How can a small protein grip a surface that combines a β-strand edge, oily side chains and nearby charges? The strand offers backbone hydrogen bonds, the oily groups favor shelter from water, and the charges need water or a polar partner. This site on hypoxia-inducible factor-proline dioxygenase poses that problem for an 84-residue minibinder. Every structure here, and every gain, loss or tie, is computed rather than measured.

Target sequence: MVACYPGNGTGYVKHVDNPSHDGRCITCIYYLNKNWTEEHGGVLRIFPEGKSYVADVQPLFDRLLFFWSDRRNPHEVQPSYSSRYAITVWYFDAAERAEAKRTCASVSVLTENNCTGQRG

Starting binder: MSYKTLKKVKLKNGEIEFTEDFLIFRDKNGKEVLRFDYLNITLEIFGNPKKLDSESIRIIIDRPSEGKIFRVYLGNELVFELKR

Co-folded model of the target and the binder:
């Protein structure tokens, strides 16, 4: 999945990628933003489950980030003040994915962004 | 299998093993659960990695196309860094 945040102060609300056992176990994000500075905002802020600290990741050019997709890593994108580009790919746990298919006819993200992690 | 272990970091229910070419998550029985080839940027999953530790883990690779800087955080602590 490719995302662009147009830099008008838009971000993305705090969420968990896989809160409900849809099979996703690892989130991979690749950032494309040349010459990104702190004034541009757009920080990925992770709120590790049960912790009092946050983990901030700048969306720097040519940066790969991997983290657990489940409820251990609620996260948000803070307001962006320049065009912010990222590619997201998810890796799946095969057993959880198979179970999700049996209990839900549609797990919308499971086939869309598997080009790099489809086999694991 | 010819790799050299650079560091091991204990997890609640396993460990992370760092080599020159791979990051490997192992369960408490030593079985590979996840293997990340940080030089070729490939990831293989052989089991459920979320059972290994409740801690938030971040892997950051800067400039994978050039002289890579590979960093792994366990919680808010940097536990491994490799610059190529």
């Amino acid at each position: 999945m490719v995302a662009c945040y147009p830099g008008n102060g838009t971000g993305y609300v705090k969420h968990v990628d896989n809160p409900s056992h849809d099979g996703r176990c690892i989130t991979c994000i690749y950032y494309l933003n040349k010459n990104w500075t702190e004034e541009h905002g757009g920080v990925l802020r992770i709120f590790p489950e049960g912790k009092s600290y946050v983990a901030d990741v700048q969306p720097l050019f040519d940066r790969l980030l991997f983290f657990w997709s489940d409820r251990r890593n609620p996260h948000e994108v803070q307001p962006s003040y320049s065009s912010r580009y990222a590619i997201t790919v998810w890796y799946f746990d095969a057993a959880e994915r198979a179970e999700a298919k049996r209990t839900c006819a549609s797990v919308s993200v499971l086939t869309e962004n598997n080009c790099t992690g489809q086999r694991g | 299998m010819s790799y050299k272990t650079l560091k091991k970091v204990k997890l609640k229910n396993g460990e992370i093993e760092f080599t020159e070419d791979f990051l490997i998550f192992r369960d408490k029985n030593g079985k590979e659960v996840l293997r990340f080839d940080y030089l070729n940027i490939t990831l293989e999953i052989f089991g459920n990695p979320k059972k290994l530790d409740s801690e938030s883990i971040r892997i950051i690779i800067d400039r994978p196309s050039e002289g890579k800087i590979f960093r792994v955080y366990l919680g808010n602590e940097l536990v491994f860094e490799l610059k190529r």

Binder strand 6 runs alongside a target strand, with binder I59 and I61 bonding to the backbone of target F66 and L64. Binder strands 3 to 5 cover target I26, L64, F66, W68 and Y91. Below, residues belong to the binder unless marked as the target's. Each mutant is built from and compared with the reference, the best design so far.

What do I57P, S65D and G75D do to the starting design?

Result: Predicted affinity is about the same, and the reference stays. In strand 6, proline only grazes target W68, where isoleucine rested. The loop swaps remove a hydrogen bond to target D62 and a faint contact with target Y53. The contacts do not explain why these losses are tolerated.

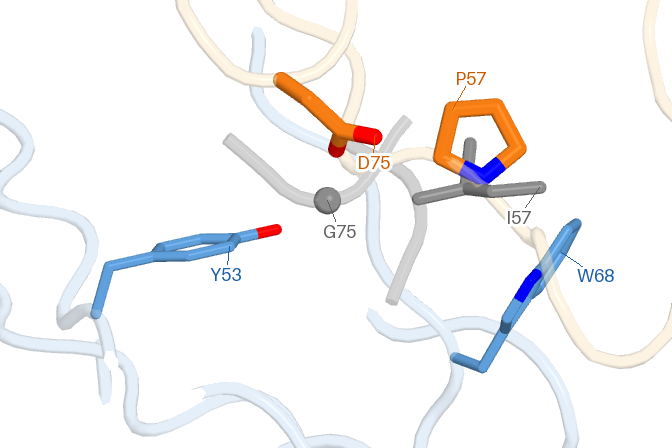
I57P and G75D appear with old side chains in gray, new ones in orange, and target Y53 and W68 in blue. Here and below, any dashes link polar atoms that lie close in one sampled model; only those that persist from model to model count as bonds in the text.

How does I61V, in strand 6, fare?

Result: The mutant is predicted to bind better and becomes the reference. Valine, one carbon smaller, keeps the backbone bond to target L64. Elsewhere, I45 meets target C25 and S54 hydrogen-bonds to target W68. The smaller side chain may let the paired strands settle more comfortably.

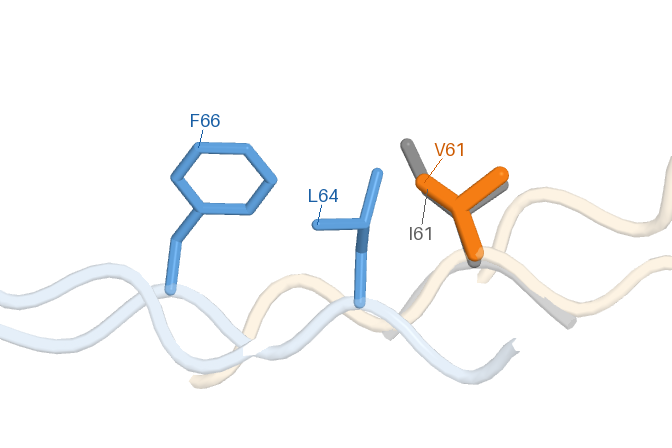
I61V is shown with target L64 and F66.

What follows from combining L43Y, I59F and I60W?

Result: Predicted affinity is far lower. In strand 5, Y43 trades target I26 for target F66, while F59 and W60 keep their predecessors' partners along strand 6. However, F25 leaves target W68, and I45 and P49 leave target C25. Together, the added rings may be too bulky for the surfaces to close.

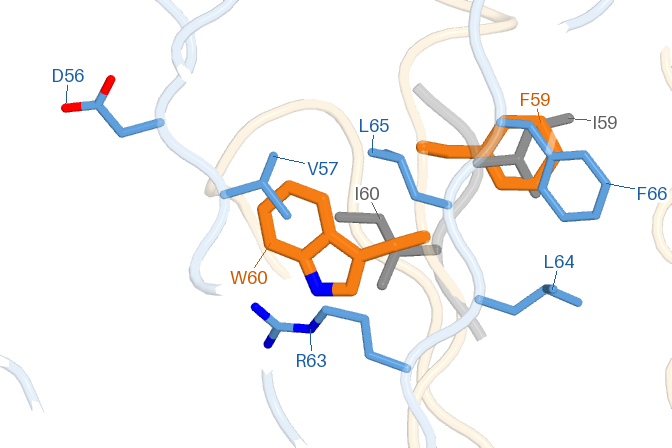
I60W and I59F appear with target V57, R63, L65 and F66.

What is the effect of R58P in strand 6?

Result: This mutant is predicted to bind more weakly. Proline retains arginine's contacts with target I46 and A55 but loses target L65. Its ring restricts the backbone and removes an amide hydrogen, which probably suits a paired strand poorly.

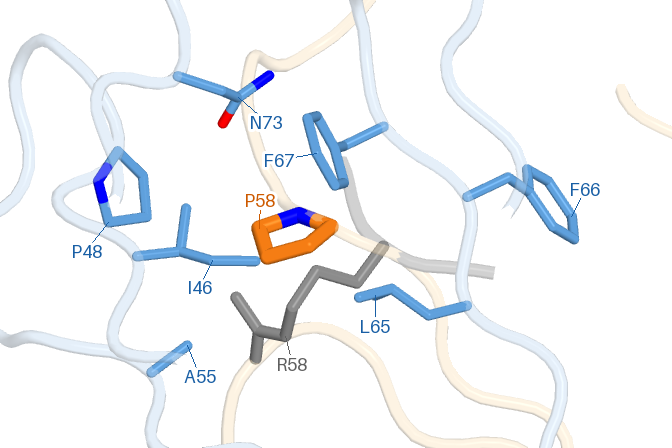
R58P is drawn among target I46, A55 and L65.

Where does a mutant with F25L, P49V and I57N rank?

Result: It ranks lower. The loop valine adds contact with target I26, but L25 in strand 3 no longer holds target W68, and polar N57 merely brushes it. Poorer coverage of that ring is a plausible cause, though no swap is isolated.

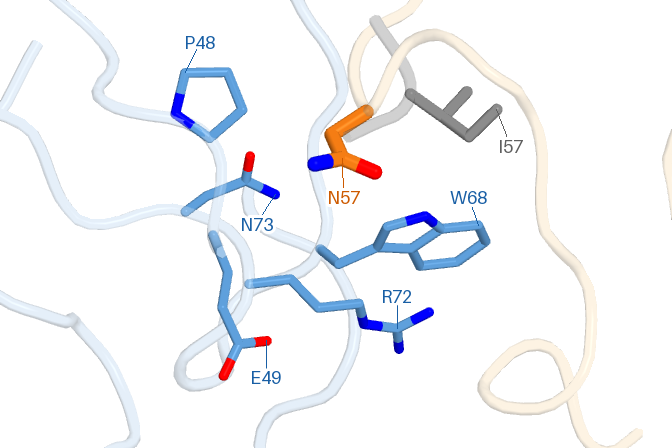
I57N appears with target P48, W68 and N73.

How do N48R, D62E and G75W affect the design?

Result: It is expected to be a weaker binder. R48 turns a glancing loop contact with target D93 into a salt bridge, E62 preserves the bridge to target R63, and W75 only skims target K51 and Y53. Meanwhile, I45 loses target C25 and K50 loses target H21 and D70. A new salt bridge need not bring a net gain.

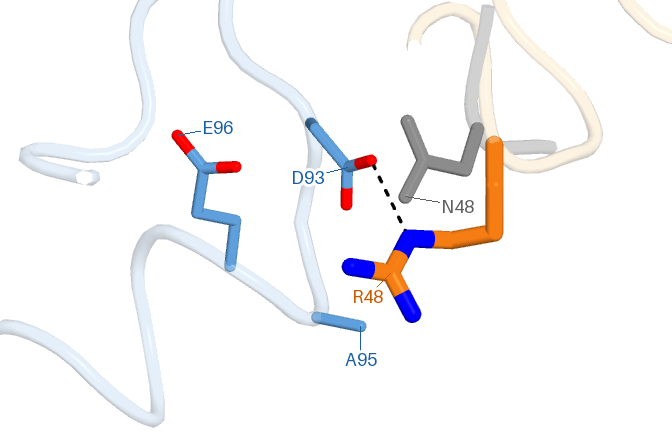
N48R is shown with target D93, A95 and E96.

What happens with L43F, E55P and S56A?

Result: The mutant is predicted to bind more tightly, and these swaps join I61V in the reference. F43 keeps target I26 and Y91, adds target F66, and forms a backbone hydrogen bond with target Y91. In the loop, P55 gives up a salt bridge to target K51 but keeps the backbone bond to target W68, while A56 drops a hydrogen bond to target N73. Fuller packing and a stiffer loop may outweigh the polar losses.

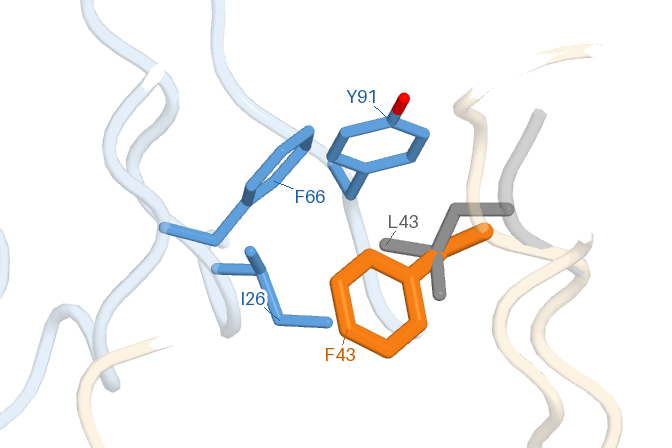
L43F appears with target I26, F66 and Y91.

How does this reference respond to F43L, P55E and I57T?

Result: The mutant ranks far lower. L43 loses the backbone bond to target Y91, and E55 regains target K51 but loses the bond to target W68. T57 still lies against that tryptophan, with a smaller, more polar side chain. The three effects cannot be separated here.

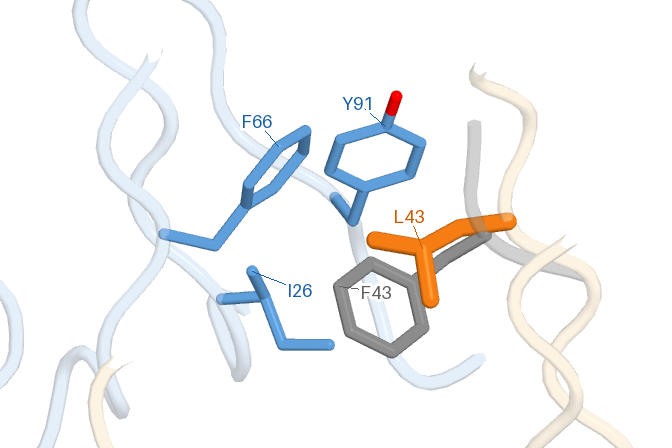
F43L is drawn beside target I26, F66 and Y91.

What if I41N accompanies F43L and I57T?

Result: Predicted binding is much worse. In strand 5, polar N41 abandons isoleucine's contact with target F66, and L43 again lacks the bond to target Y91. T57 gains a hydrogen bond to target W68, apparently too little to offset the reduced hydrophobic cover.

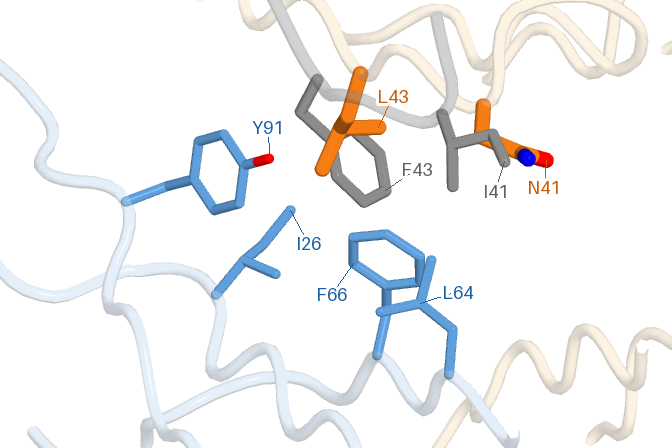
F43L and I41N appear with target I26, L64, F66 and Y91.

And what of K31E, P55E and I57T?

Result: Predicted affinity is lower. Loop position 31 has no lasting target contact in either form. E55 exchanges the backbone bond to target W68 for a salt bridge to target K51, and T57 stays against target W68. Although unchanged, F43 loses its bond to target Y91, suggesting that effects spread across the interface.

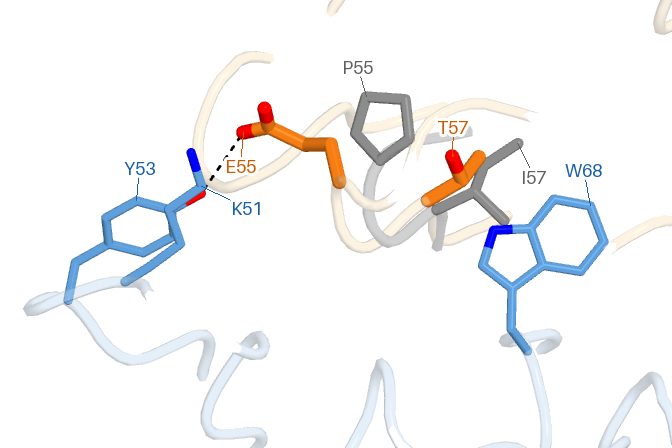
I57T and P55E are shown with target K51, Y53 and W68.

What comes of F36H, I59L and S65A?

Result: The mutant is expected to be a much weaker binder. H36 in strand 4 and L59 in strand 6 still touch target F66, but histidine is more polar than phenylalanine, and leucine favors strands less than isoleucine. A65 lacks the hydroxyl that bonded to target D62. Any of these could contribute.

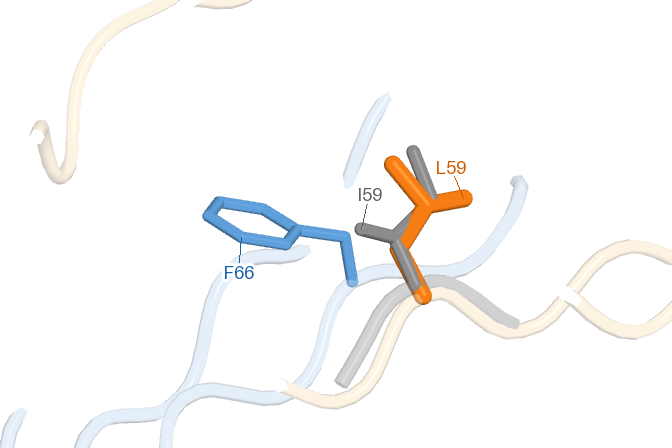
I59L appears beside target F66.

What does I57T do alone?

Result: It is predicted to bind far more weakly. Threonine only grazes target W68, where isoleucine sat firmly, and N48 loses target D93. A preference for nonpolar residues at 57 would fit the asparagine and threonine mutants as well as the tolerated proline. Why the drop is smaller alongside K31E and P55E is unclear.

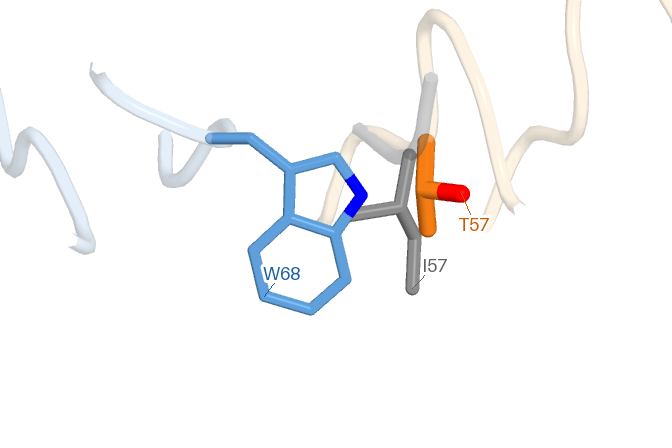
I57T is shown next to target W68.

How does R58P fare in the present reference?

Result: It ranks far lower. Proline keeps contact with target I46, A55 and L65, yet I41 loses target F66, and T42 and F43 lose their hydrogen bonds to target Y91. Both proline mutants at 58 are consistent with a backbone constraint that disturbs the wider fit.

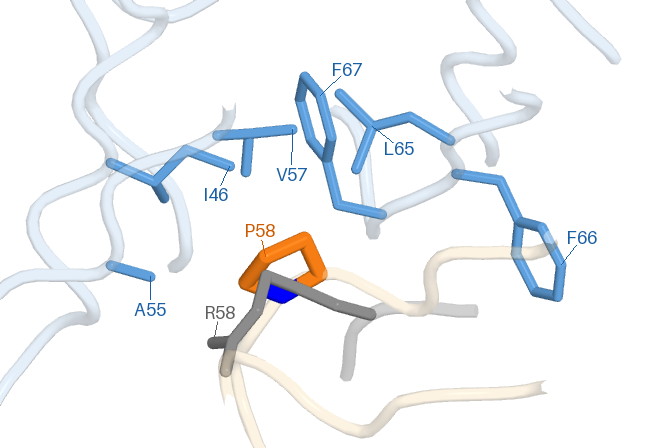
R58P appears with target I46, A55, V57 and L65.

What happens when V61I restores the starting residue?

Result: Predicted affinity is much lower. Isoleucine keeps the backbone bond to target L64 and even adds packing there, but I45 loses target C25 and N48 loses bonds to target D93 and E96. As with the forward swap, the extra carbon seems to affect how distant parts seat.

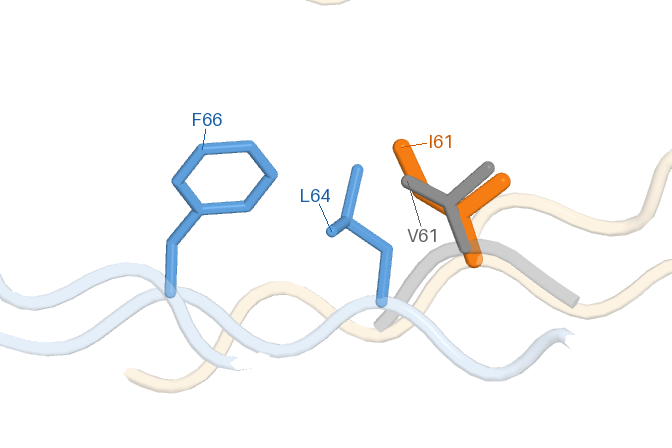
V61I is drawn with target L64 and F66.

How do F25I, F43L and S65D work together?

Result: The mutant is predicted to bind far worse. I25 still touches target W68, but L43 loses target F66 and the bond to target Y91. D65 forfeits the hydrogen bond to target D62, perhaps because like charges repel. S65D also occurred in a neutral mutant, so its share is uncertain.

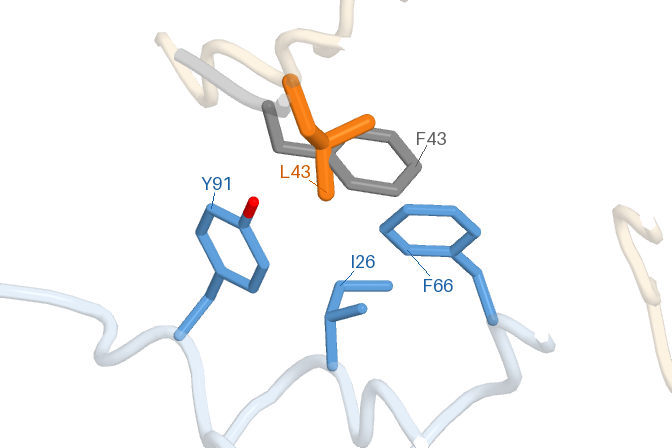
F43L is shown among target I26, F66 and Y91.

What is the outcome of P55I, A56T and D62K?

Result: This mutant ranks far lower, and its position on the target cannot be modelled reliably. The new contacts are therefore unknown. Lysine would put a positive charge where aspartate paired with target R63, and larger loop residues might crowd target P48 and W68.

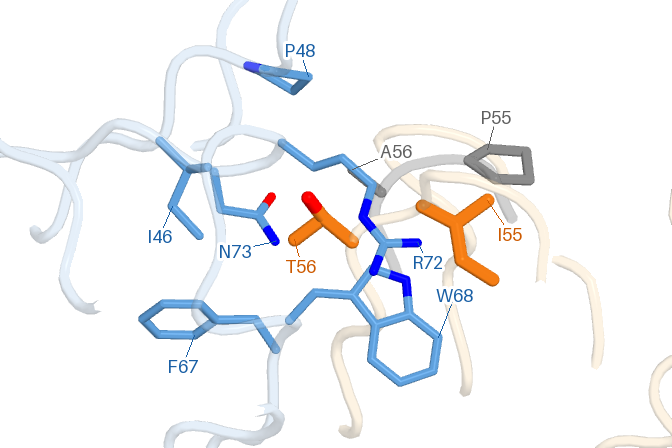
A56T and P55I are overlaid on the reference pose, with target P48, W68, R72 and N73.

What about the loop swaps P64N, G75V and N76W?

Result: Predicted binding is far weaker, with no dependable model of the complex. In the reference, P64 rests on target D62 and L64, while N76 packs and hydrogen-bonds with target Y53. Proline, glycine and asparagine often shape turns, so replacing them may distort these loops.

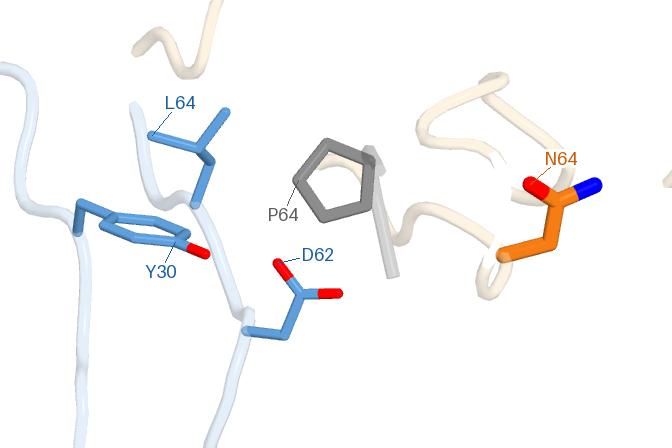
P64N is superimposed on the reference pose, with target Y30, D62 and L64.

What does F43L do by itself?

Result: The mutant is expected to be a weaker binder. Leucine retains target I26 and Y91 but loses target F66 and the backbone bond to target Y91. Neighboring I41 and T42 also lose contacts. This isolates a benefit of phenylalanine, whose ring probably fills the space better and steadies strand 5.

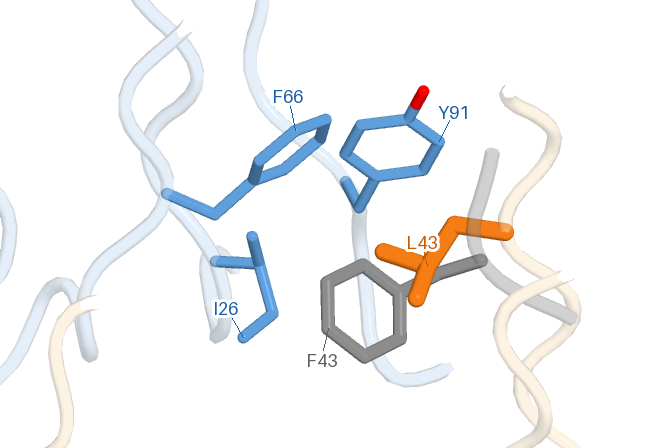
F43L appears alongside target I26, F66 and Y91.

How does L34F, in strand 4, compare?

Result: It ranks far lower. Both side chains lie against target W68, but with phenylalanine, I45 loses target C25 and Y91, and F43 loses its backbone bond. R71 also approaches the like-charged target R63. The larger ring may nudge the binder out of place.

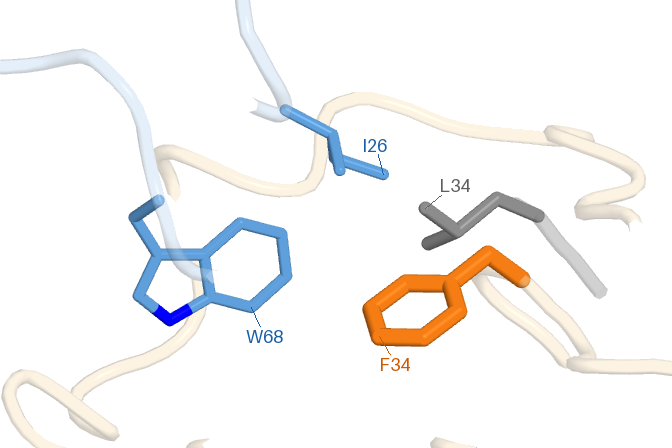
L34F is shown with target I26 and W68.

The best design overall carries L43F, E55P, S56A and I61V. It is predicted to bind far better than the start, and its interface is modelled with confidence.

Final binder: MSYKTLKKVKLKNGEIEFTEDFLIFRDKNGKEVLRFDYLNITFEIFGNPKKLDSPAIRIIVDRPSEGKIFRVYLGNELVFELKR

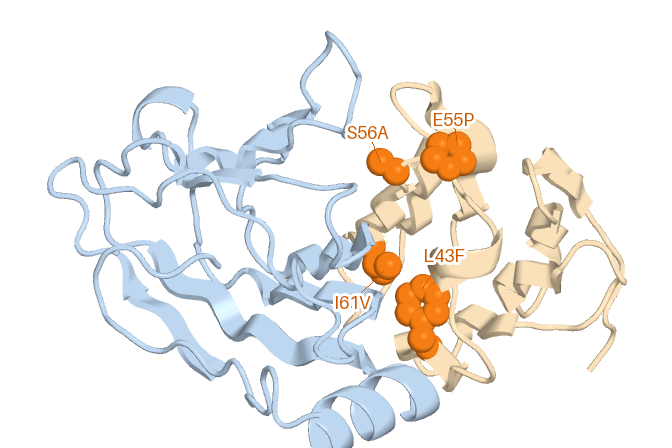
The whole complex shows the target in pale blue and the binder in pale orange, with side chains that differ from the start as orange spheres.

For this target, the predictions favor a paired strand flanked by closely fitted nonpolar side chains. Binder I59, V61 and R63 bond to the backbone of target F66, L64 and D62. Single swaps support valine over isoleucine at 61, arginine over proline at 58, isoleucine over threonine at 57 against target W68, and phenylalanine over leucine at 43 against target I26, F66 and Y91. Size must suit the spot, since position 34 prefers leucine to phenylalanine.

Less certain, because they rest on contacts and combined swaps, are hydrophobic residues at 25, 36, 41 and 59 over target W68 and F66, proline and alanine at 55 and 56, an acid at 62 facing target R63, and the original loop residues at 64, 75 and 76. The predictions argue against polar groups on the aromatic patch, extra bulk along strand 6, proline at 58, and gaining a local contact at the expense of the fit elsewhere.